# Mutating a nanobody against a muconolactone isomerase domain

The target is a muconolactone isomerase domain-containing protein from Actinomycetota: MKFLVVWKMEISRLSAEMMKTVLRMPDYARPLEESGKVIGRYHIVGYHGGAWIFDVGSNDELEMLLAQAPVYNFSHFDVYPLADMSSLPVMPPPDADAAAEG

The binder is a nanobody, and its starting sequence is: QVQLQESGGGLVQAGGSLRLSCVASGRSISTLIMVWFRQAPGKERKFVAAIEERRTVYAESVKGRFTISRDNAKNTVHLQMNSLKPEDTAVYYCHSLDLRSLKDYWGKGTQVTVSS

Structure prediction before any mutation:
Amino acid sequence: MKFLVVWKMEISRLSAEMMKTVLRMPDYARPLEESGKVIGRYHIVGYHGGAWIFDVGSNDELEMLLAQAPVYNFSHFDVYPLADMSSLPVMPPPDADAAAEG
Amino acid sequence: QVQLQESGGGLVQAGGSLRLSCVASGRSISTLIMVWFRQAPGKERKFVAAIEERRTVYAESVKGRFTISRDNAKNTVHLQMNSLKPEDTAVYYCHSLDLRSLKDYWGKGTQVTVSS
């Protein structure tokens, strides 16, 4: 299951304790990339944060991985479940009358 | 690409002092977190000190004895180590972290040996 996770740190309040915590982020990220649980990491222009693409087995696994992030307690996370654009629904397309109610 | 080169290690008696230097090339250190780690033989690498702009943080074991500082004009970070103890014996590594991208870079280390 793929998820886009957009996360941002509060940089204006970087305390000494937060600095020690941030320094652990490479050691958190490296195993996740090596195991294929993080398949892409991008910096978000204009923010202290990133857009990470997770490929994990469940929502519970994702929640556990995010809660283990060193920056968890001073970051905001937006989570977007992703589907393959080439995927088809498992149900028939709605007919024209059903689509018109939206 | 950032390259980091440490210097100033050596043998010193307990109670003595050393000053480590780390020269960076390829990027200005003014926008990075600059860090010292140390690794004793057979042990995990441990945090010593970090500096970001003028904010500093120290491991409890070195607080009051070690001082981290930076000279942006020379692209250099220093670790002044006073009141050295045998427990401070380790390879000391310079490390840099770009807070925005979380890319990090490591030096090759410099040996510090404190004899009793």

Residues are numbered sequentially along each chain, with no antibody numbering scheme. Every structure and binding outcome here is a computed prediction, and none has been measured.

The site centres on a helical stretch of the target that includes Met19, Val22, Leu23 and Pro26. Nearby, target loops carry Ile11, Leu14 and His48, and target strands carry Met9, Arg41, His43 and Trp52. Each candidate is made from the reference, the best design so far, and compared with it. Mutations are always in the binder, and target residues are labelled as such.

## The CDR2 side of the site

Tyr58Phe removes the hydroxyl from a CDR2 residue that has no steady contact with the target. The mutation is predicted to keep affinity about the same. Phe58 only grazes target Lys20, so the hydroxyl probably matters little, and the reference stands.

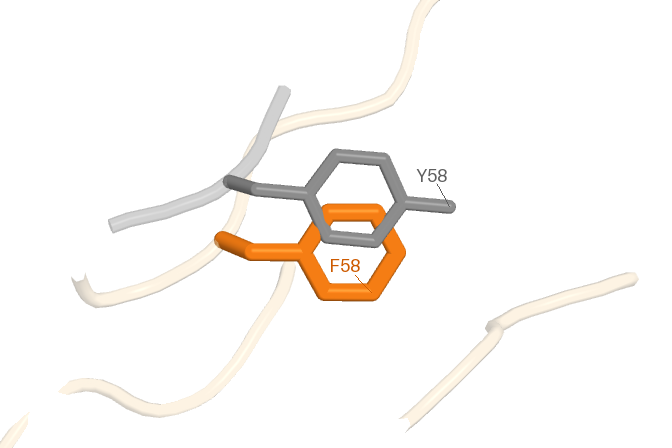
Tyr58Phe, with no target residue near enough to draw; close-ups show the old side chain in gray, the new one in orange and target residues in blue. Throughout, dashed lines are the polar contacts of just the one model drawn; the text goes by what most predictions agree on, which may be fewer bonds.

Glu52Ile replaces a CDR2 carboxylate that lies against target Met19. Introducing it is expected to raise binding greatly, and this candidate becomes the reference. Ile52 makes only light contact with target Ile11 and Leu14. The gain may therefore come less from new packing than from removing a charge that is costly to bury among nonpolar side chains.

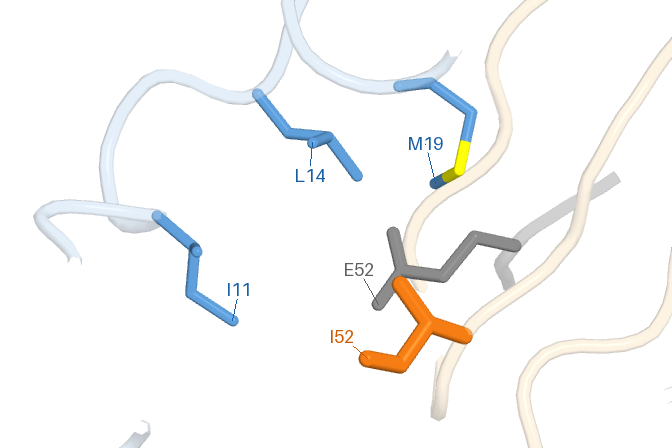
Glu52Ile with target Ile11, Leu14 and Met19.

## Around target Leu23 and Met25

Leu97Val shortens a CDR3 side chain that rests on target Val22, Leu23 and Pro26. Applied to this binder, it is predicted to be very detrimental. Val97 no longer reaches target Val22, while Phe47 loses target Lys20 and Leu99 loses target His48. Leucine's reach seems to help seat the whole interface, so it stays.

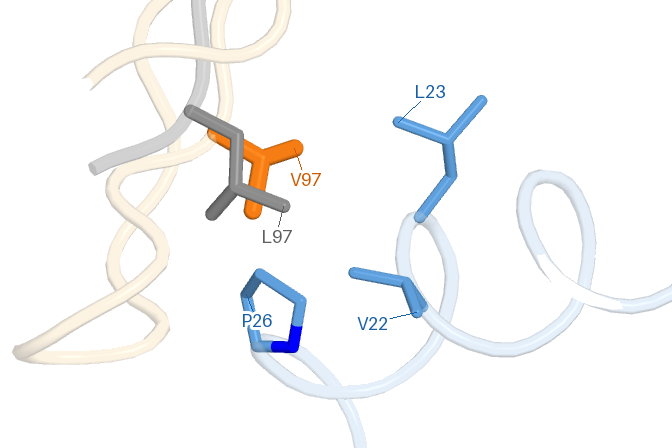
Leu97Val with target Val22, Leu23 and Pro26.

His95Asn alters a residue at the base of CDR3 that just brushes target Leu23. Compared with the reference, the computed outcome is negative for binding. Asn95 brushes the same residue and Leu102 gains target Ala29, so the contacts do not explain the decline.

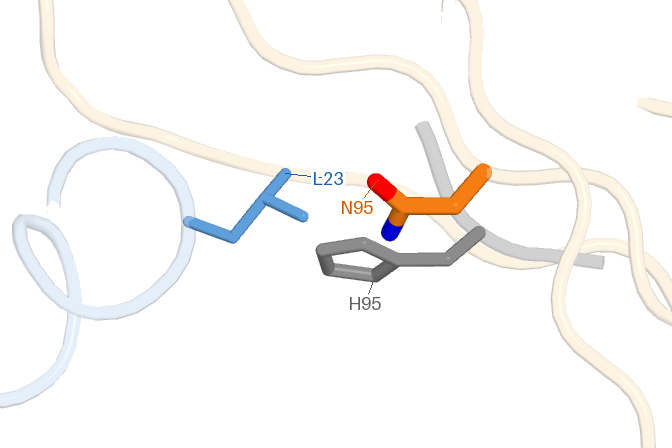
His95Asn with target Leu23.

Leu102Trp enlarges a CDR3 residue lying against target Met25 and Trp52. The prediction would seem to leave affinity where it was, and the mutation is not kept. Trp102 adds target Trp7, Met9 and Val22, while Phe47 loses target Lys20. There is apparently room here, but more contact need not improve a design.

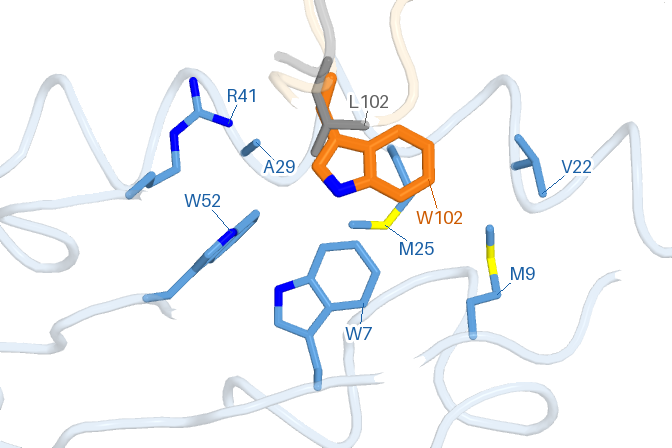
Leu102Trp with target Trp7, Met9, Val22, Met25, Ala29, Arg41 and Trp52.

Val35Ala trims a side chain that meets target Leu23. Following this mutation, the modelled complex is less stable. Ala35 still touches that leucine, and Ile33 and Ile52 gain helix contacts, but Phe37, Phe47 and Val57 lose target Leu23, Met19 and Leu14, respectively. The surface may be settling less snugly around the smaller residue.

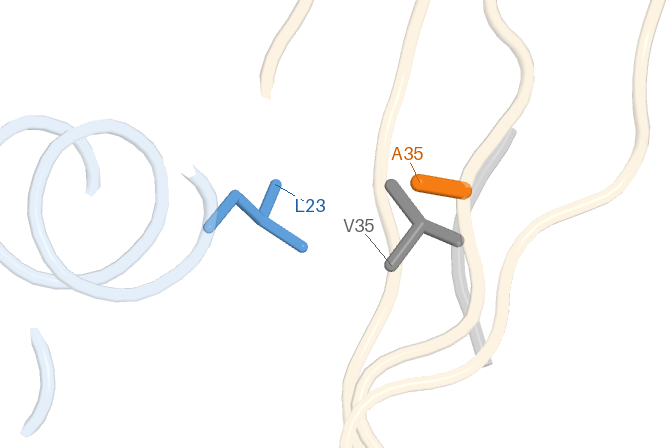
Val35Ala with target Leu23.

Ala50Phe and Leu97Tyr put rings where alanine meets target Met19 and leucine meets target Val22, Leu23 and Pro26. The pair lowers predicted affinity sharply. No reliable binding arrangement emerges. Crowding against the helix is plausible, though neither mutation can be singled out.

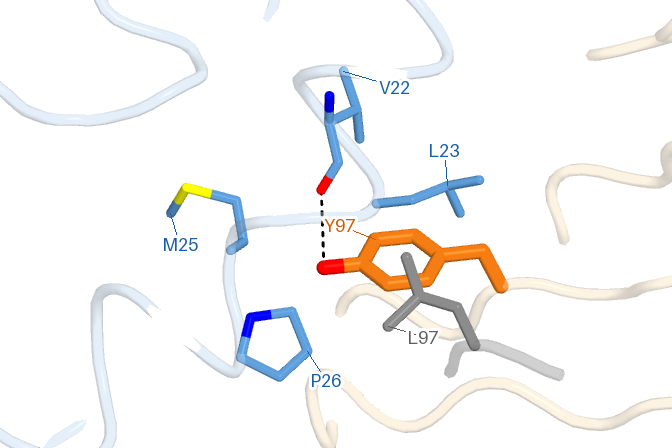
Leu97Tyr with target Val22, Leu23, Met25 and Pro26.

## The margins of the interface

Leu99Tyr and Asp104Met change CDR3 residues that contact target Met9 and His48, and target Pro26, respectively. Introducing both is expected to lower binding greatly. Met104 keeps the proline contact, whereas Tyr99 trades leucine's partners for target His43. The ring may fit poorly, but its effect is not isolated.

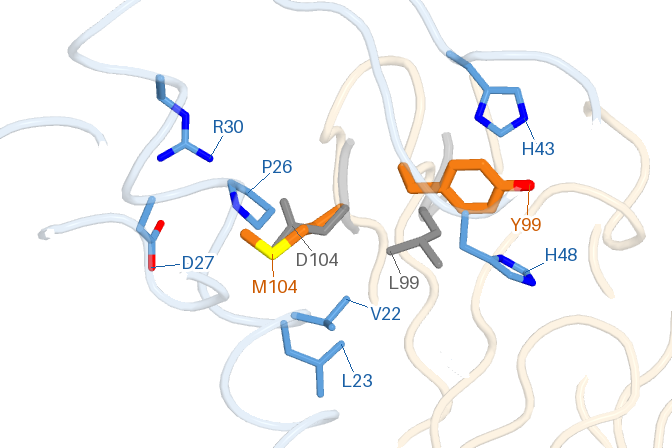
Leu99Tyr and Asp104Met with target Val22, Leu23, Pro26, Asp27, Arg30, His43 and His48.

Arg55Lys and Asp104Pro replace an arginine skimming target Ile11 and Ser12 and the aspartate beside target Pro26. Together they are predicted to be neutral, and neither is kept. Lys55 lies against target Leu14, Pro104 retains target Pro26, and Glu53 gains a hydrogen bond to target His48. The charge at 104 appears dispensable.

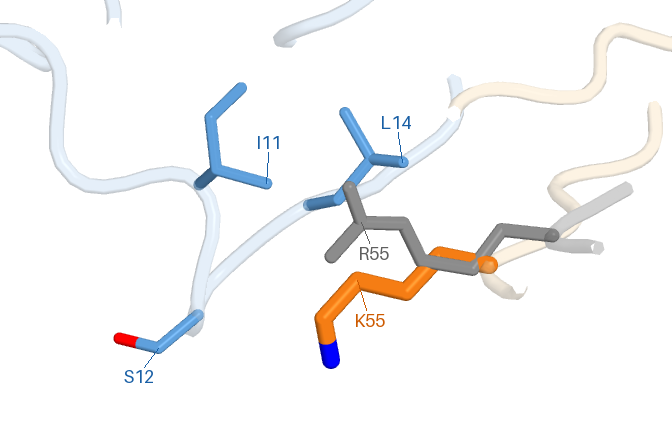
Arg55Lys with target Ile11, Ser12 and Leu14.

Leu99Met and Asp104Glu are conservative changes to the leucine on target Met9 and His48 and the aspartate on target Pro26. Against the reference, the computed outcome is flat. Met99 contacts target Met9 and Val22. Glu104 forms a salt bridge with target Arg30 but also approaches target Asp27, so attraction and repulsion may cancel.

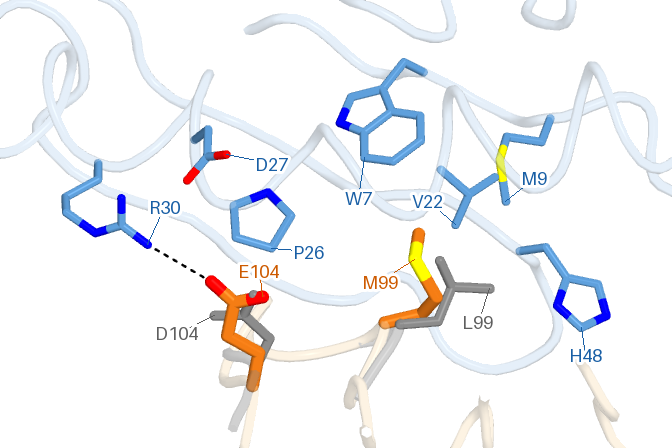
Leu99Met and Asp104Glu with target Trp7, Met9, Val22, Pro26, Asp27, Arg30 and His48.

## The helix face and its flanks

Ile33Met swaps a branched CDR1 side chain on target Met19 for a longer, flexible one. This would seem to leave predicted affinity much lower. Met33 adds target Val22, but Phe47 loses target Lys20. Isoleucine's compact shape may support the surrounding packing better.

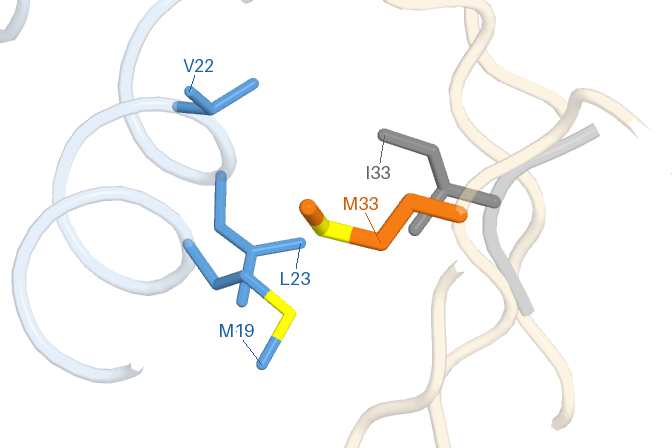
Ile33Met with target Met19, Val22 and Leu23.

Leu97Trp and Leu102Trp enlarge the leucine on target Val22, Leu23 and Pro26 and the one on target Met25 and Trp52. Following these mutations, the modelled complex is far less stable, and the binder cannot be placed with confidence. Because Leu102Trp alone is tolerated, suspicion falls on Trp97, by itself or crowded by the other ring.

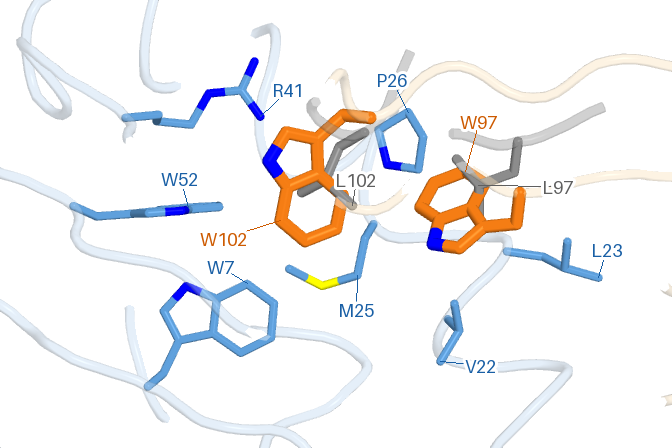
Leu97Trp and Leu102Trp with target Trp7, Val22, Leu23, Met25, Pro26, Arg41 and Trp52.

Val57Met and Leu102Gln alter a valine lying along target Leu14, Ser15 and Ala16 and the leucine on target Met25 and Trp52. The pair cuts predicted affinity steeply. The binder's position is again uncertain. Either extra length at 57 or a polar amide against nonpolar residues at 102 could be responsible.

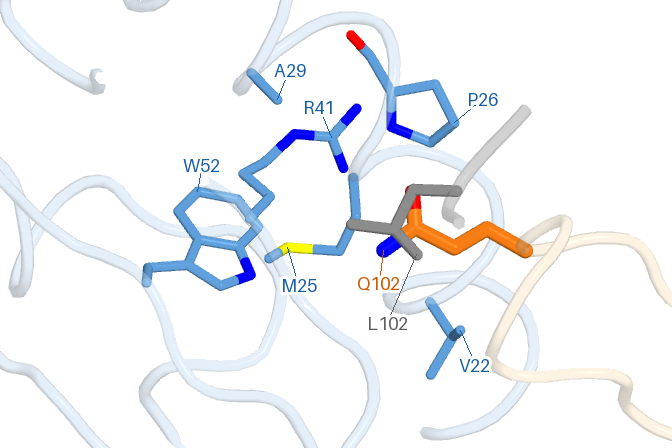
Leu102Gln with target Val22, Met25, Pro26, Ala29, Arg41 and Trp52.

Ile33Ala removes most of a side chain that contacts target Met19. Introducing it is expected to lower binding. Ala33 has no steady partner, and Leu99 loses target Met9 and His48, although Glu53 gains a hydrogen bond to that histidine. With methionine also faring worse, position 33 seems to need a particular size and shape.

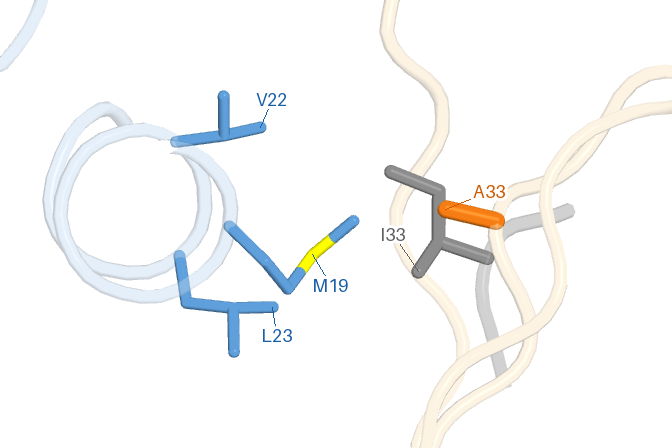
Ile33Ala with target Met19, Val22 and Leu23.

Leu97Ile moves the branch point of the side chain on target Val22, Leu23 and Pro26. Applied to this binder, it is predicted to be strongly detrimental. Like valine, Ile97 misses target Val22, and Phe47, Val57 and Leu99 also lose contacts. Isoleucine is as large as leucine, so branching next to the backbone is the likely problem.

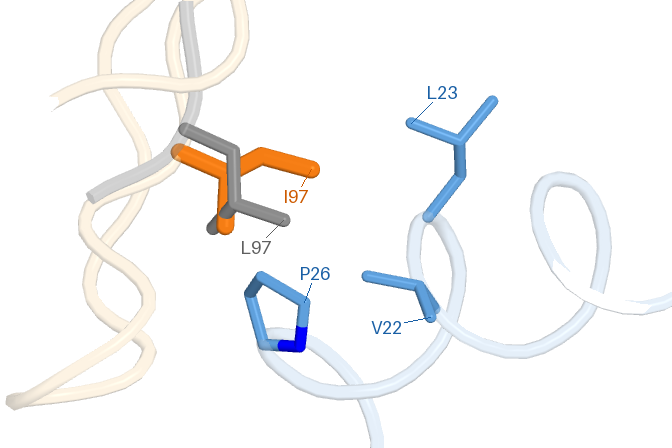
Leu97Ile with target Val22, Leu23 and Pro26.

## The target's loops, strands and helix edge

Arg55Val and Ser101Gln replace the arginine skimming target Ile11 and Ser12 and a serine whose backbone hydrogen-bonds to target Arg41. Against the reference, the computed outcome is positive, and both mutations are carried forward. Gln101 keeps the backbone bond. Val55 and Ile52 nestle against target Ile11, Ile52 also meets target His48, and Glu53 hydrogen-bonds to that histidine, though Phe47 and Leu99 lose some contact. A tighter nonpolar cluster may explain the gain, but neither mutation is tested alone.

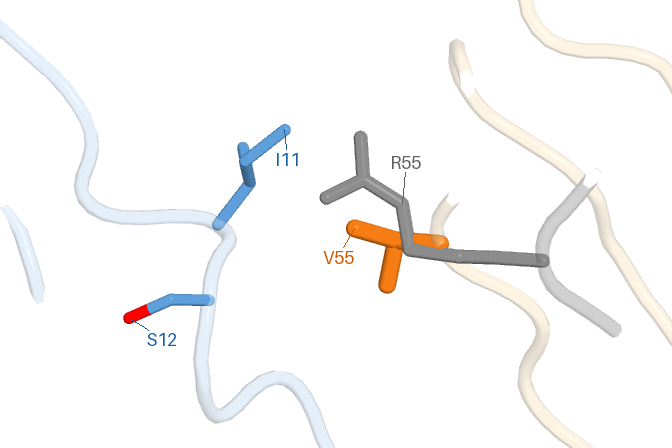
Arg55Val with target Ile11 and Ser12.

Asp104Gln removes the charge from a residue that now only grazes target Pro26. Predicted affinity would seem to stay where it was, and so does the reference. Gln104 lightly touches target Leu23 and Pro26, consistent with a peripheral position.

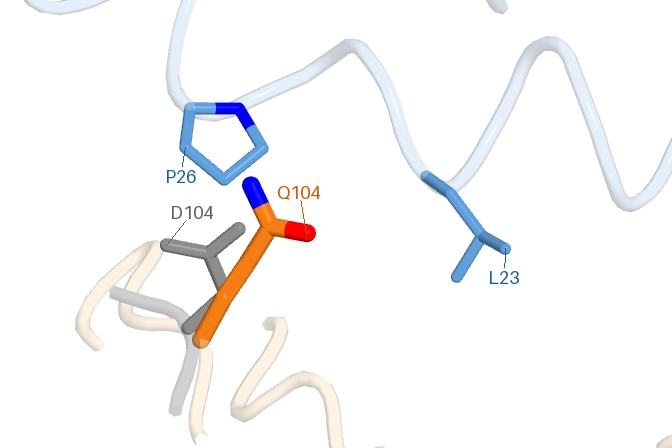
Asp104Gln with target Leu23 and Pro26.

Ile33Met and Tyr58Val change the isoleucine on target Met19 and a tyrosine just brushing target Ala16. Following these mutations, the modelled complex is less stable. Met33 spreads onto target Val22 and Leu23, but Phe47 and Val57 lose contacts and Arg100 loses its backbone bond to target Arg41. Methionine is the likelier cause, given its earlier result alone.

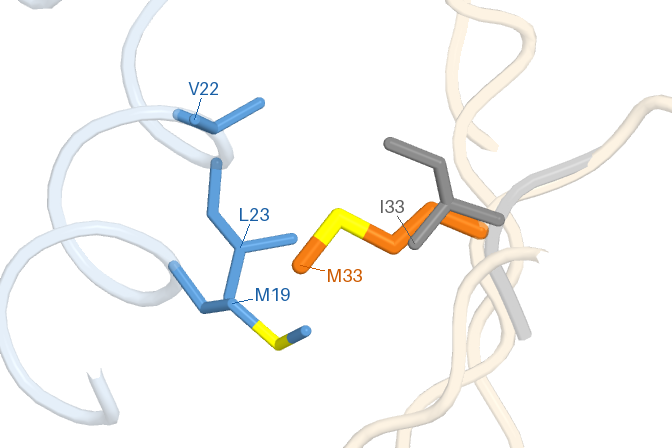
Ile33Met with target Met19, Val22 and Leu23.

Leu99Ile and Leu102Met replace a leucine lightly touching target Met9, Val22 and His48 and another lying on target Met25, Pro26, Ala29, Arg41 and Trp52. The pair keeps predicted affinity about the same and is not adopted. Ile99 meets target Trp7 and Met9, while Met102 exchanges target Pro26 for Trp7. Both positions seem to accept similar nonpolar side chains.

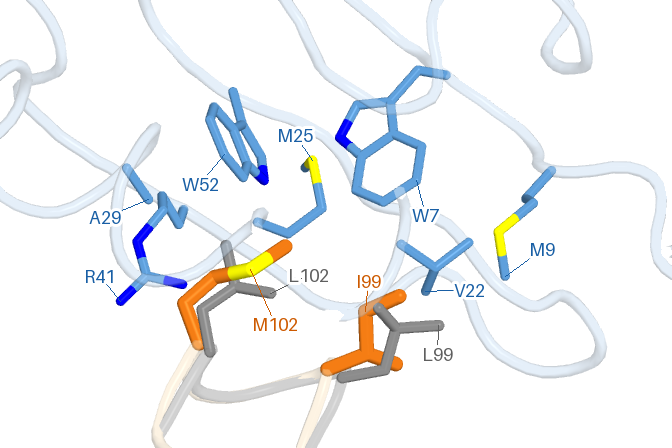
Leu99Ile and Leu102Met with target Trp7, Met9, Val22, Met25, Ala29, Arg41 and Trp52.

## The interface as a whole

The best design carries Glu52Ile, Arg55Val and Ser101Gln: QVQLQESGGGLVQAGGSLRLSCVASGRSISTLIMVWFRQAPGKERKFVAAIIERVTVYAESVKGRFTISRDNAKNTVHLQMNSLKPEDTAVYYCHSLDLRQLKDYWGKGTQVTVSS

It is predicted to bind far better than the starting nanobody, and its modelled interface is moderately confident.

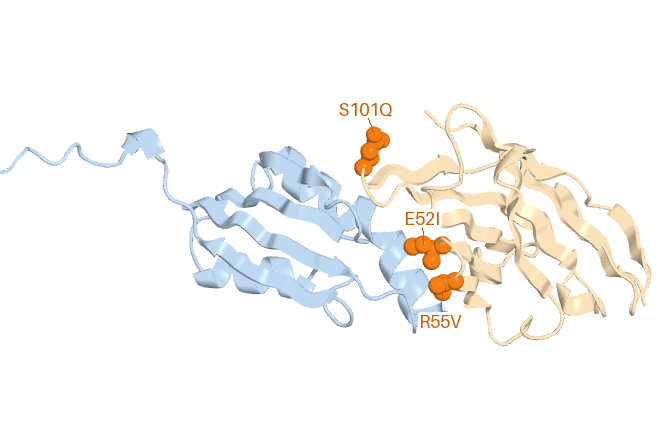
The whole final complex, with the target in pale blue, the binder in pale orange and side chains that differ from the start as orange spheres.

The predictions favor a closely fitted nonpolar surface against the target's helix: Leu97 on target Val22, Leu23 and Pro26, Ile33 on target Met19, and Val35 on target Leu23. Phe37, Phe47, Ala50 and Val57 extend that surface. Beside target Ile11, they favor isoleucine over glutamate at 52 and valine at 55, the latter supported only together with Gln101. Position 102 accepts nonpolar side chains of varied size against target Met25 and Trp52. Hydrogen bonds from Glu53 to target His48, and from the backbone of Arg100 and Gln101 to target Arg41, complete the modelled interface.

Position 104 tolerates varied chemistry, with no predicted gain. The changes to avoid are shrinking or lengthening Ile33, trimming Val35, putting asparagine at 95, and reshaping Leu97. Rings at 50, 97 or 99, methionine at 57 and glutamine at 102 also call for caution, though they fare poorly only in paired mutations.